Mutations in a minibinder against the repressor NsrR

The binder covers a largely basic surface of NsrR, an HTH-type transcriptional repressor from Alphaproteobacteria. The site includes a helix presenting proline, valine and charged side chains, an arginine-rich loop and part of the C-terminal tail. All structures and binding outcomes here are computed predictions, with no measurements behind them.

Target sequence: MKLTSYTNYALRSLQLAALKAPDLVRVDDVAHIHGLSRPHIVKIVHELGKAGFLETVRGRRGGFRLGRAPDKIVVGDVVRLTEGPLDVVECFNPEKNTCPLIGICTLSRKMQEATRAFMAVLDDLTIADISANRGQLLDRIAPFEMPRDPEALS

Starting binder sequence: SSNLTPQELLDIFDAIMDDFEKAVVKYIADKNPKKKDGRMLISMLQNLREMILKAKEEYKDSKEAVYWLNKNIREIDEFIAVLRELLQ

The 88-residue binder meets this surface with helices 1 and 3. Each round mutates the running best, initially the starting design.

Round 1 changes Leu10 to Gly in helix 1, where the leucine rests against target Arg60. The variant's predicted affinity decreases. No reliable pose emerges, but glycine probably sacrifices both packing and helix stability.

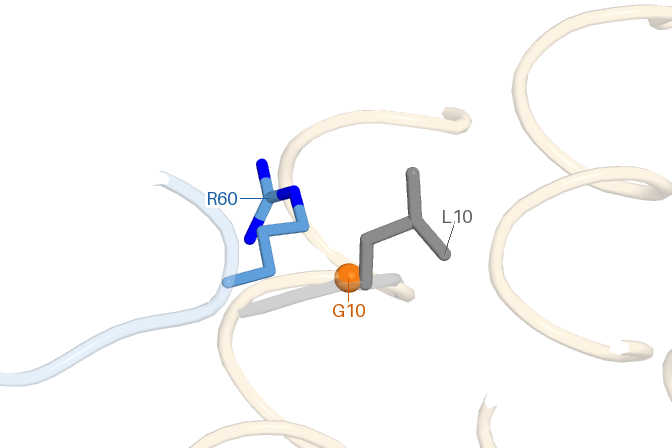
Leu10 to Gly, overlaid on the earlier pose near target Arg60, with the old side chain gray, the new orange and target residues blue. The close-ups each come from a single predicted structure, whose polar contacts are dashed; only those that persist from model to model count as bonds in the text.

Round 2 combines Glu21 to Asp in helix 1 with Glu64 to Leu in helix 3. Glu21 pairs with target Arg38 and touches target Val42, while Glu64 pairs with target Arg61. According to the model, binding decreases. The pose is uncertain, and disruption of either salt bridge could be responsible.

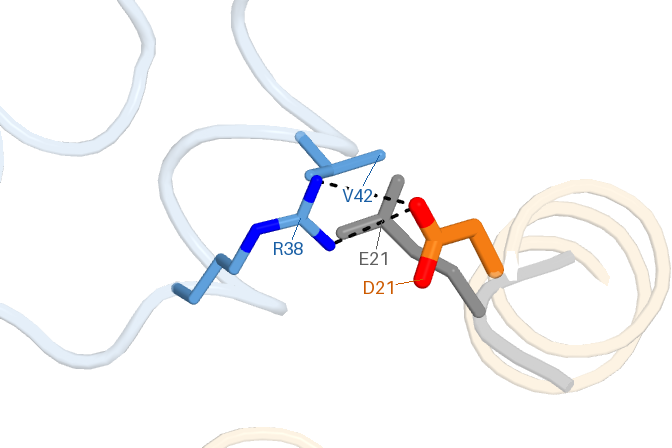
Glu21 to Asp, with target Arg38 and Val42.

Round 3 changes Val25 to Tyr in helix 1, where valine nestles against target Pro39, Val42 and Lys43. Computed binding deteriorates versus the running best. No dependable pose results, perhaps because the ring is too bulky here.

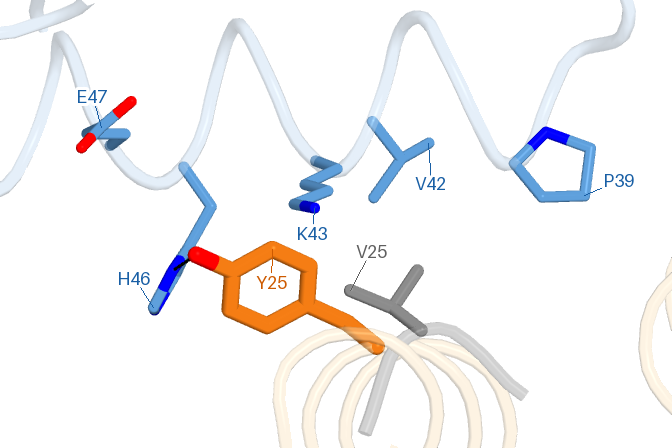
Val25 to Tyr, with target Pro39, Val42, Lys43, His46 and Glu47.

Round 4 changes Glu64 to Trp, replacing an acid that pairs with target Arg61 but lies near target Asp149. With this mutation, the complex is expected to be less stable. Its geometry is unresolved, though the lost salt bridge may outweigh any relief of repulsion.

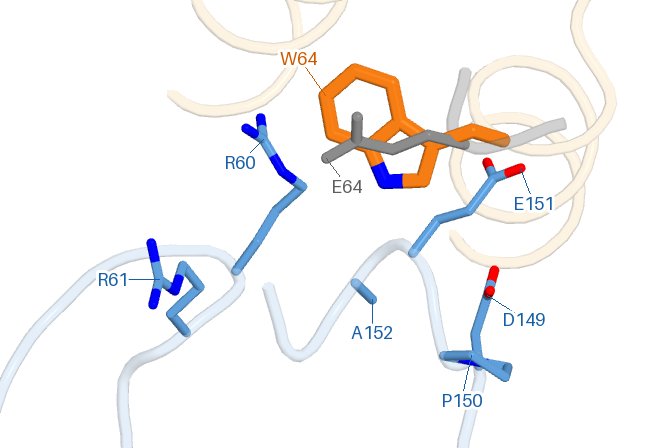
Glu64 to Trp, with target Arg60, Arg61, Asp149 and Pro150.

Round 5 changes Leu10 to Gln, beside target Arg60. Predicted affinity falls. The model cannot place this variant reliably; a polar amide may cover the arginine's hydrocarbon stem less well.

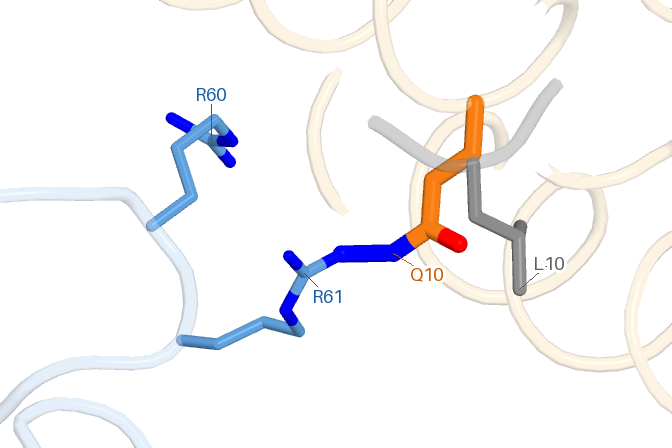
Leu10 to Gln, with target Arg60 and Arg61.

Round 6 combines Tyr67 to Ile and Arg74 to Ile in helix 3. Tyr67 hydrogen-bonds to the target's Pro147 backbone and lies against its Pro150 and Leu153, while Arg74 has no consistent partner. The model indicates reduced binding. With no trustworthy pose, a loosened hold on the tail is only one possible cause.

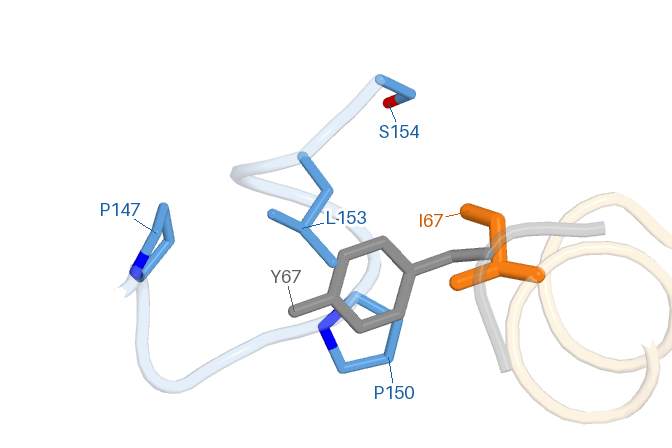
Tyr67 to Ile, with target Pro147, Pro150, Leu153 and Ser154.

Round 7 changes Ile28 to Met in helix 1, where isoleucine only grazes target Pro39 and Lys43. Computed binding improves greatly, and the variant becomes the running best. Methionine settles against target Pro39, His40 and Lys43, probably because its longer, flexible chain reaches a surface that isoleucine cannot. Binder Asp14 also gains contact with target Gly59, while binder Glu78 loses a hydrogen bond to the target's Arg38 backbone.

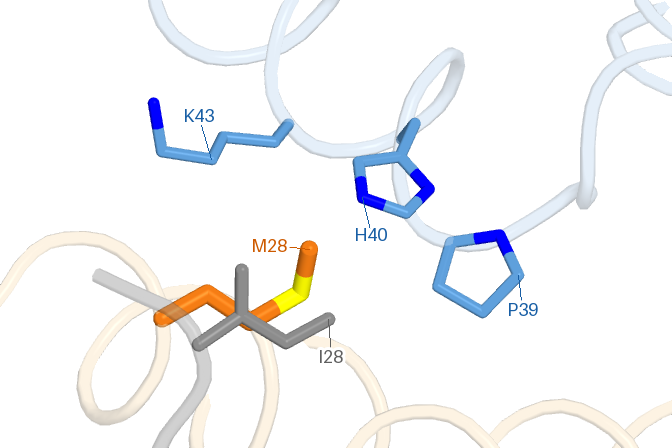
Ile28 to Met, with target Pro39, His40 and Lys43.

Round 8 combines Asp14 to Tyr and Val25 to Gln in helix 1. Asp14 touches target Gly59 and holds target Arg60 by a salt bridge and a backbone hydrogen bond; Val25 now meets target Val42, Lys43 and His46. The resulting complex is expected to be much less stable. No clear pose emerges, and either the lost charge or the lost nonpolar contact could contribute.

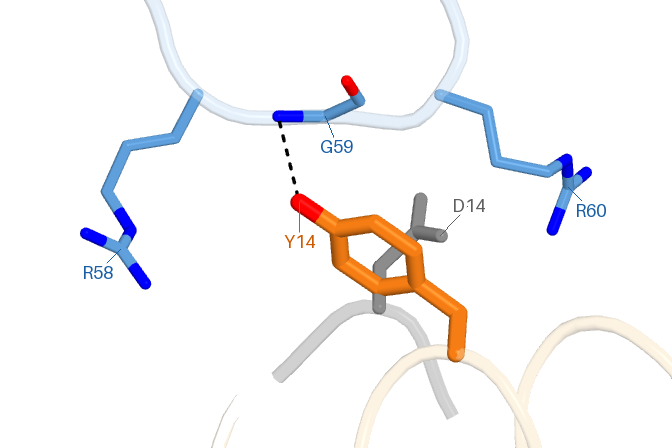
Asp14 to Tyr, with target Arg58, Gly59 and Arg60.

Round 9 combines Gln7 to Glu in helix 1 with Lys71 to Asn in helix 3. Gln7 brushes target Arg60, and Lys71 pairs with target Asp28 near target Arg38. Predicted affinity is roughly maintained, and neither mutation is kept. Glu7 forms salt bridges with target Arg60 and Arg61, while Asn71 scarcely reaches target Asp28, which pairs with binder Arg74 instead. These gains and losses may cancel.

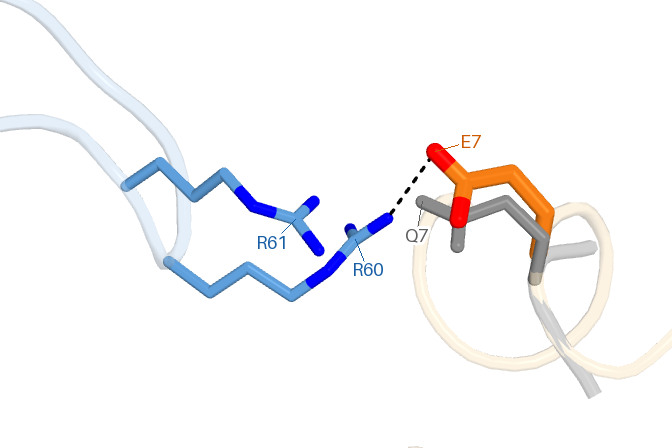
Gln7 to Glu, with target Arg60 and Arg61.

Round 10 combines Met28 to Arg and Glu64 to Val. Met28 covers target Pro39, His40 and Lys43, and Glu64 pairs with target Arg61. According to the model, binding drops sharply. The pose is undetermined, but repulsion from target Lys43 and the missing salt bridge are both plausible costs.

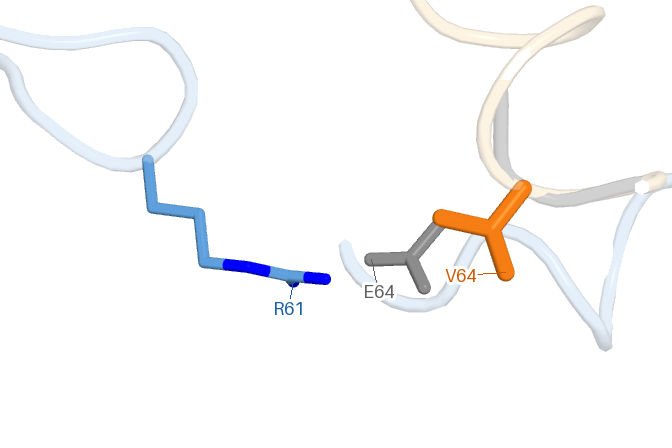
Glu64 to Val, overlaid on the earlier pose near target Arg61.

Round 11 combines Gln7 to Arg and Glu78 to Trp. Gln7 lightly contacts target Arg60, and Glu78, in helix 3, rests on target Pro39. Computed binding deteriorates greatly versus the running best. No reliable placement is found, possibly reflecting positive charge beside the basic loop or crowding by tryptophan.

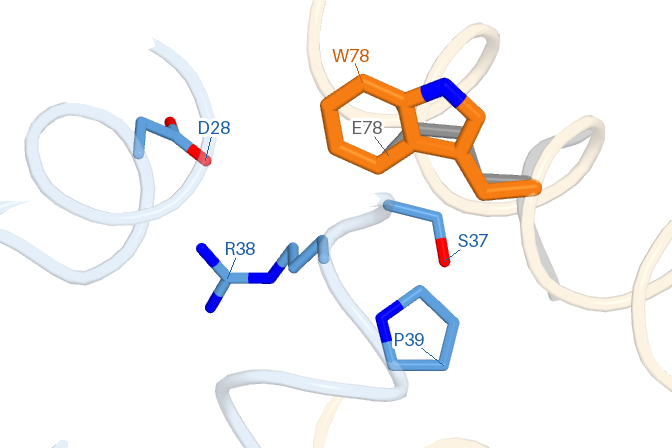
Glu78 to Trp, with target Asp28, Ser37, Arg38 and Pro39.

Round 12 combines Asp14 to Ile and Val25 to Ala. The aspartate engages target Gly59 and Arg60, and the valine target Val42, Lys43 and His46. With both mutations, the complex is expected to be far less stable. New contacts are uncertain, but isoleucine cannot replace the polar bonds, and alanine may leave a gap.

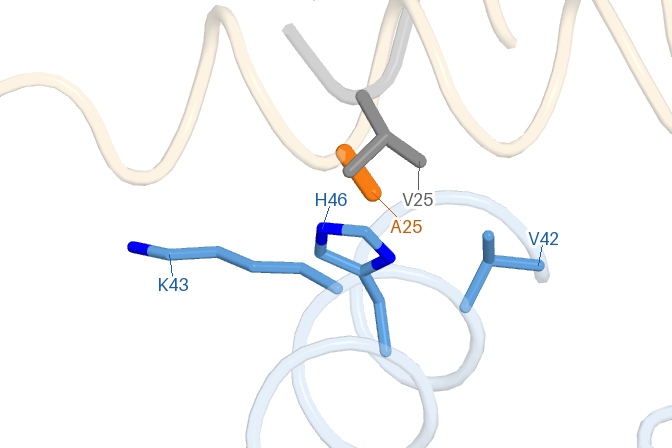
Val25 to Ala, with target Val42, Lys43 and His46.

Round 13 combines Leu10 to Asp and Lys22 to Tyr in helix 1. Leu10 lies against target Arg60, and Lys22 skims target His46. Predicted affinity decreases steeply. Asp10 pairs with target Arg60 and Tyr22 leans on target Arg58, while binder Asp18 and Asp19 gain polar bonds to that loop. However, binder Asp14, Val25 and Glu64 lose their respective interactions with target Gly59, His46 and Arg61, which may matter more.

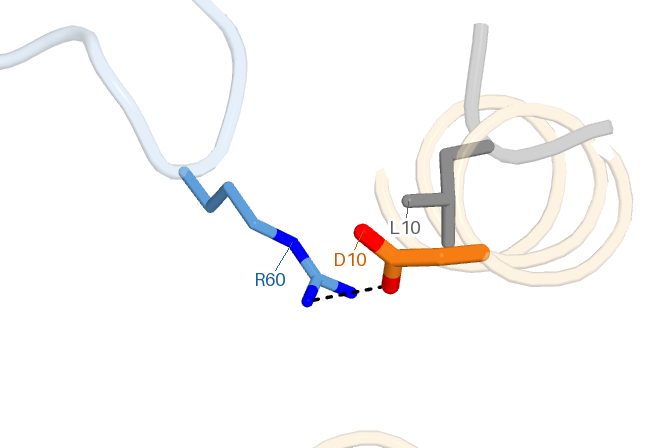
Leu10 to Asp, with target Arg60.

Round 14 combines Leu10 to Trp, at the contact with target Arg60, and Glu75 to Tyr in helix 3. Glu75 pairs with target Arg38 but sits near target Asp28. The model indicates much weaker binding. It yields no credible pose; either large ring might fit poorly.

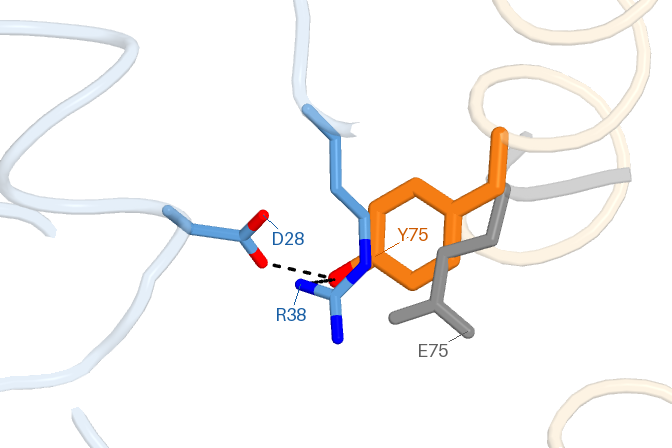
Glu75 to Tyr, with target Asp28 and Arg38.

Round 15 combines Glu75 to Asp and Phe79 to Met in helix 3. Glu75 lies along target Arg38 in a salt bridge, and Phe79 covers target Pro39. Computed binding improves over the running best, and both mutations are carried forward. Asp75 loses the bridge and stays near target Asp28, while Met79 hardly reaches target Pro39. Binder Glu78, however, now touches target Ser37 and regains its hydrogen bond to the target's Arg38 backbone. Smaller neighbors may let it settle, although the contacts do not fully explain the gain.

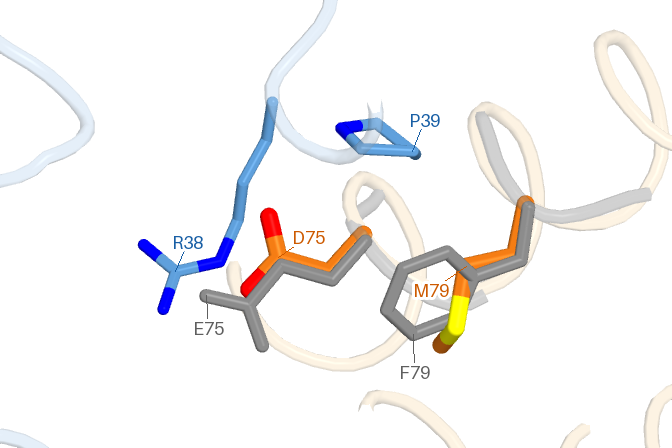
Glu75 to Asp and Phe79 to Met, with target Arg38 and Pro39.

Round 16 changes Lys63 to Val at a helix 3 position without a persistent target contact. The complex is expected to be about as stable as before, and the mutation is not kept. Valine only grazes target Pro150 and Ser154, probably too lightly to matter.

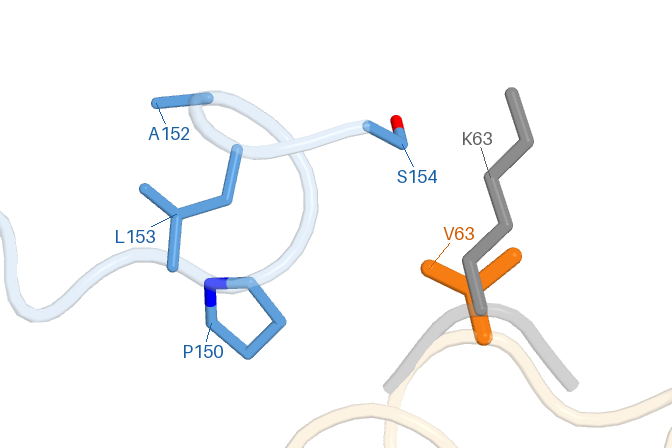
Lys63 to Val, with target Pro150, Ala152, Leu153 and Ser154.

Round 17 applies Leu10 to Gln to the current running best, where leucine still meets target Arg60. Predicted affinity decreases greatly. The pose shifts, and Gln10 touches and hydrogen-bonds to target Arg61. Binder Asp14 gains a salt bridge there, but binder Gln7 and Asp11 lose their bonds to target Arg60, suggesting that leucine helps align helix 1 with the loop.

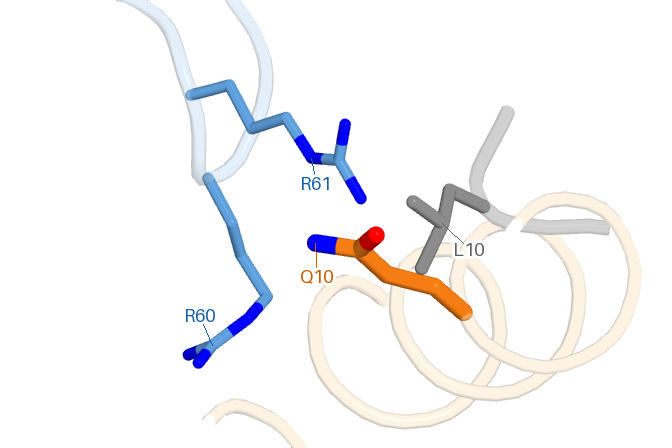
Leu10 to Gln, with target Arg60 and Arg61.

Round 18 combines Glu21 to Tyr and Met28 to Tyr. Glu21 engages target Arg38 and Val42, and Met28 covers target Pro39, His40 and Lys43. According to the model, binding falls sharply. Tyr21 lies against target Arg38, Pro39 and Val42 but trades its salt bridge for a hydrogen bond. Tyr28 hydrogen-bonds to target His40 and touches target Lys43, yet leaves target Pro39. The added bonds apparently cannot replace the lost charge pairing and fit.

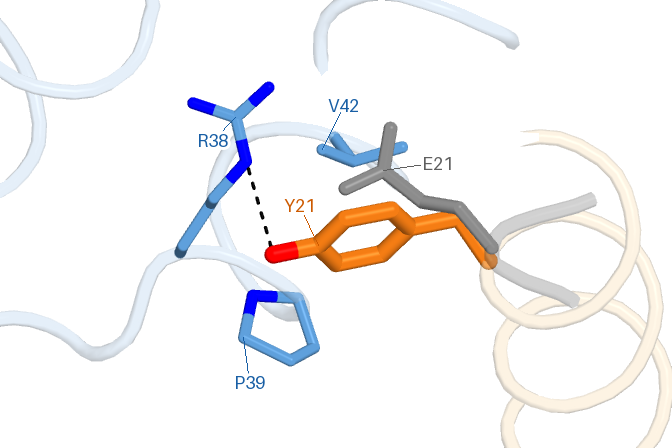
Glu21 to Tyr, with target Arg38, Pro39 and Val42.

The best design overall comes from round 15. It carries Ile28 to Met, Glu75 to Asp and Phe79 to Met, has a confidently modelled interface and is predicted to bind far better than the start.

Final binder sequence: SSNLTPQELLDIFDAIMDDFEKAVVKYMADKNPKKKDGRMLISMLQNLREMILKAKEEYKDSKEAVYWLNKNIRDIDEMIAVLRELLQ

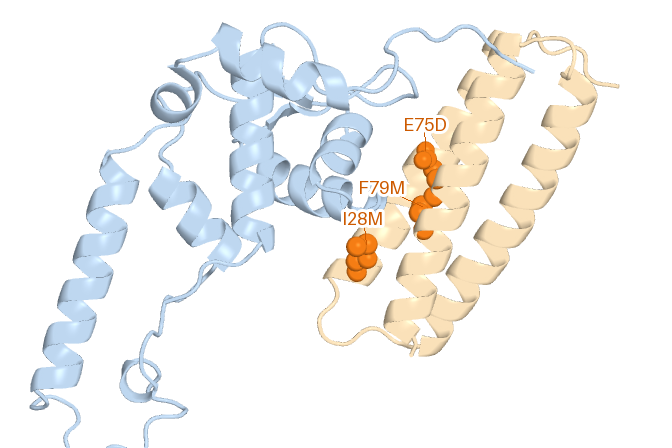
The final complex, with the target pale blue, the binder pale orange and side chains that differ from the start as orange spheres.

Against the target helix, the predictions favor well-fitted nonpolar side chains: a compact valine at binder position 25 and, most clearly, a flexible methionine at 28. At target Arg60 they favor binder Leu10, since variants with smaller, polar or bulkier replacements all fare worse. Around these contacts, the preferred design pairs binder Asp11 and Asp14 with target Arg60, binder Glu64 with target Arg61 and binder Glu21 with target Arg38. Binder Tyr67 covers the target's tail and binder Glu78 bonds to its backbone, with neighboring Asp75 and Met79 supported only as a pair. Although several positions are tested only in combination, the predictions argue against removing the acids at 14, 21 and 64, adding positive charge beside basic target residues, or introducing large aromatic rings at established contacts.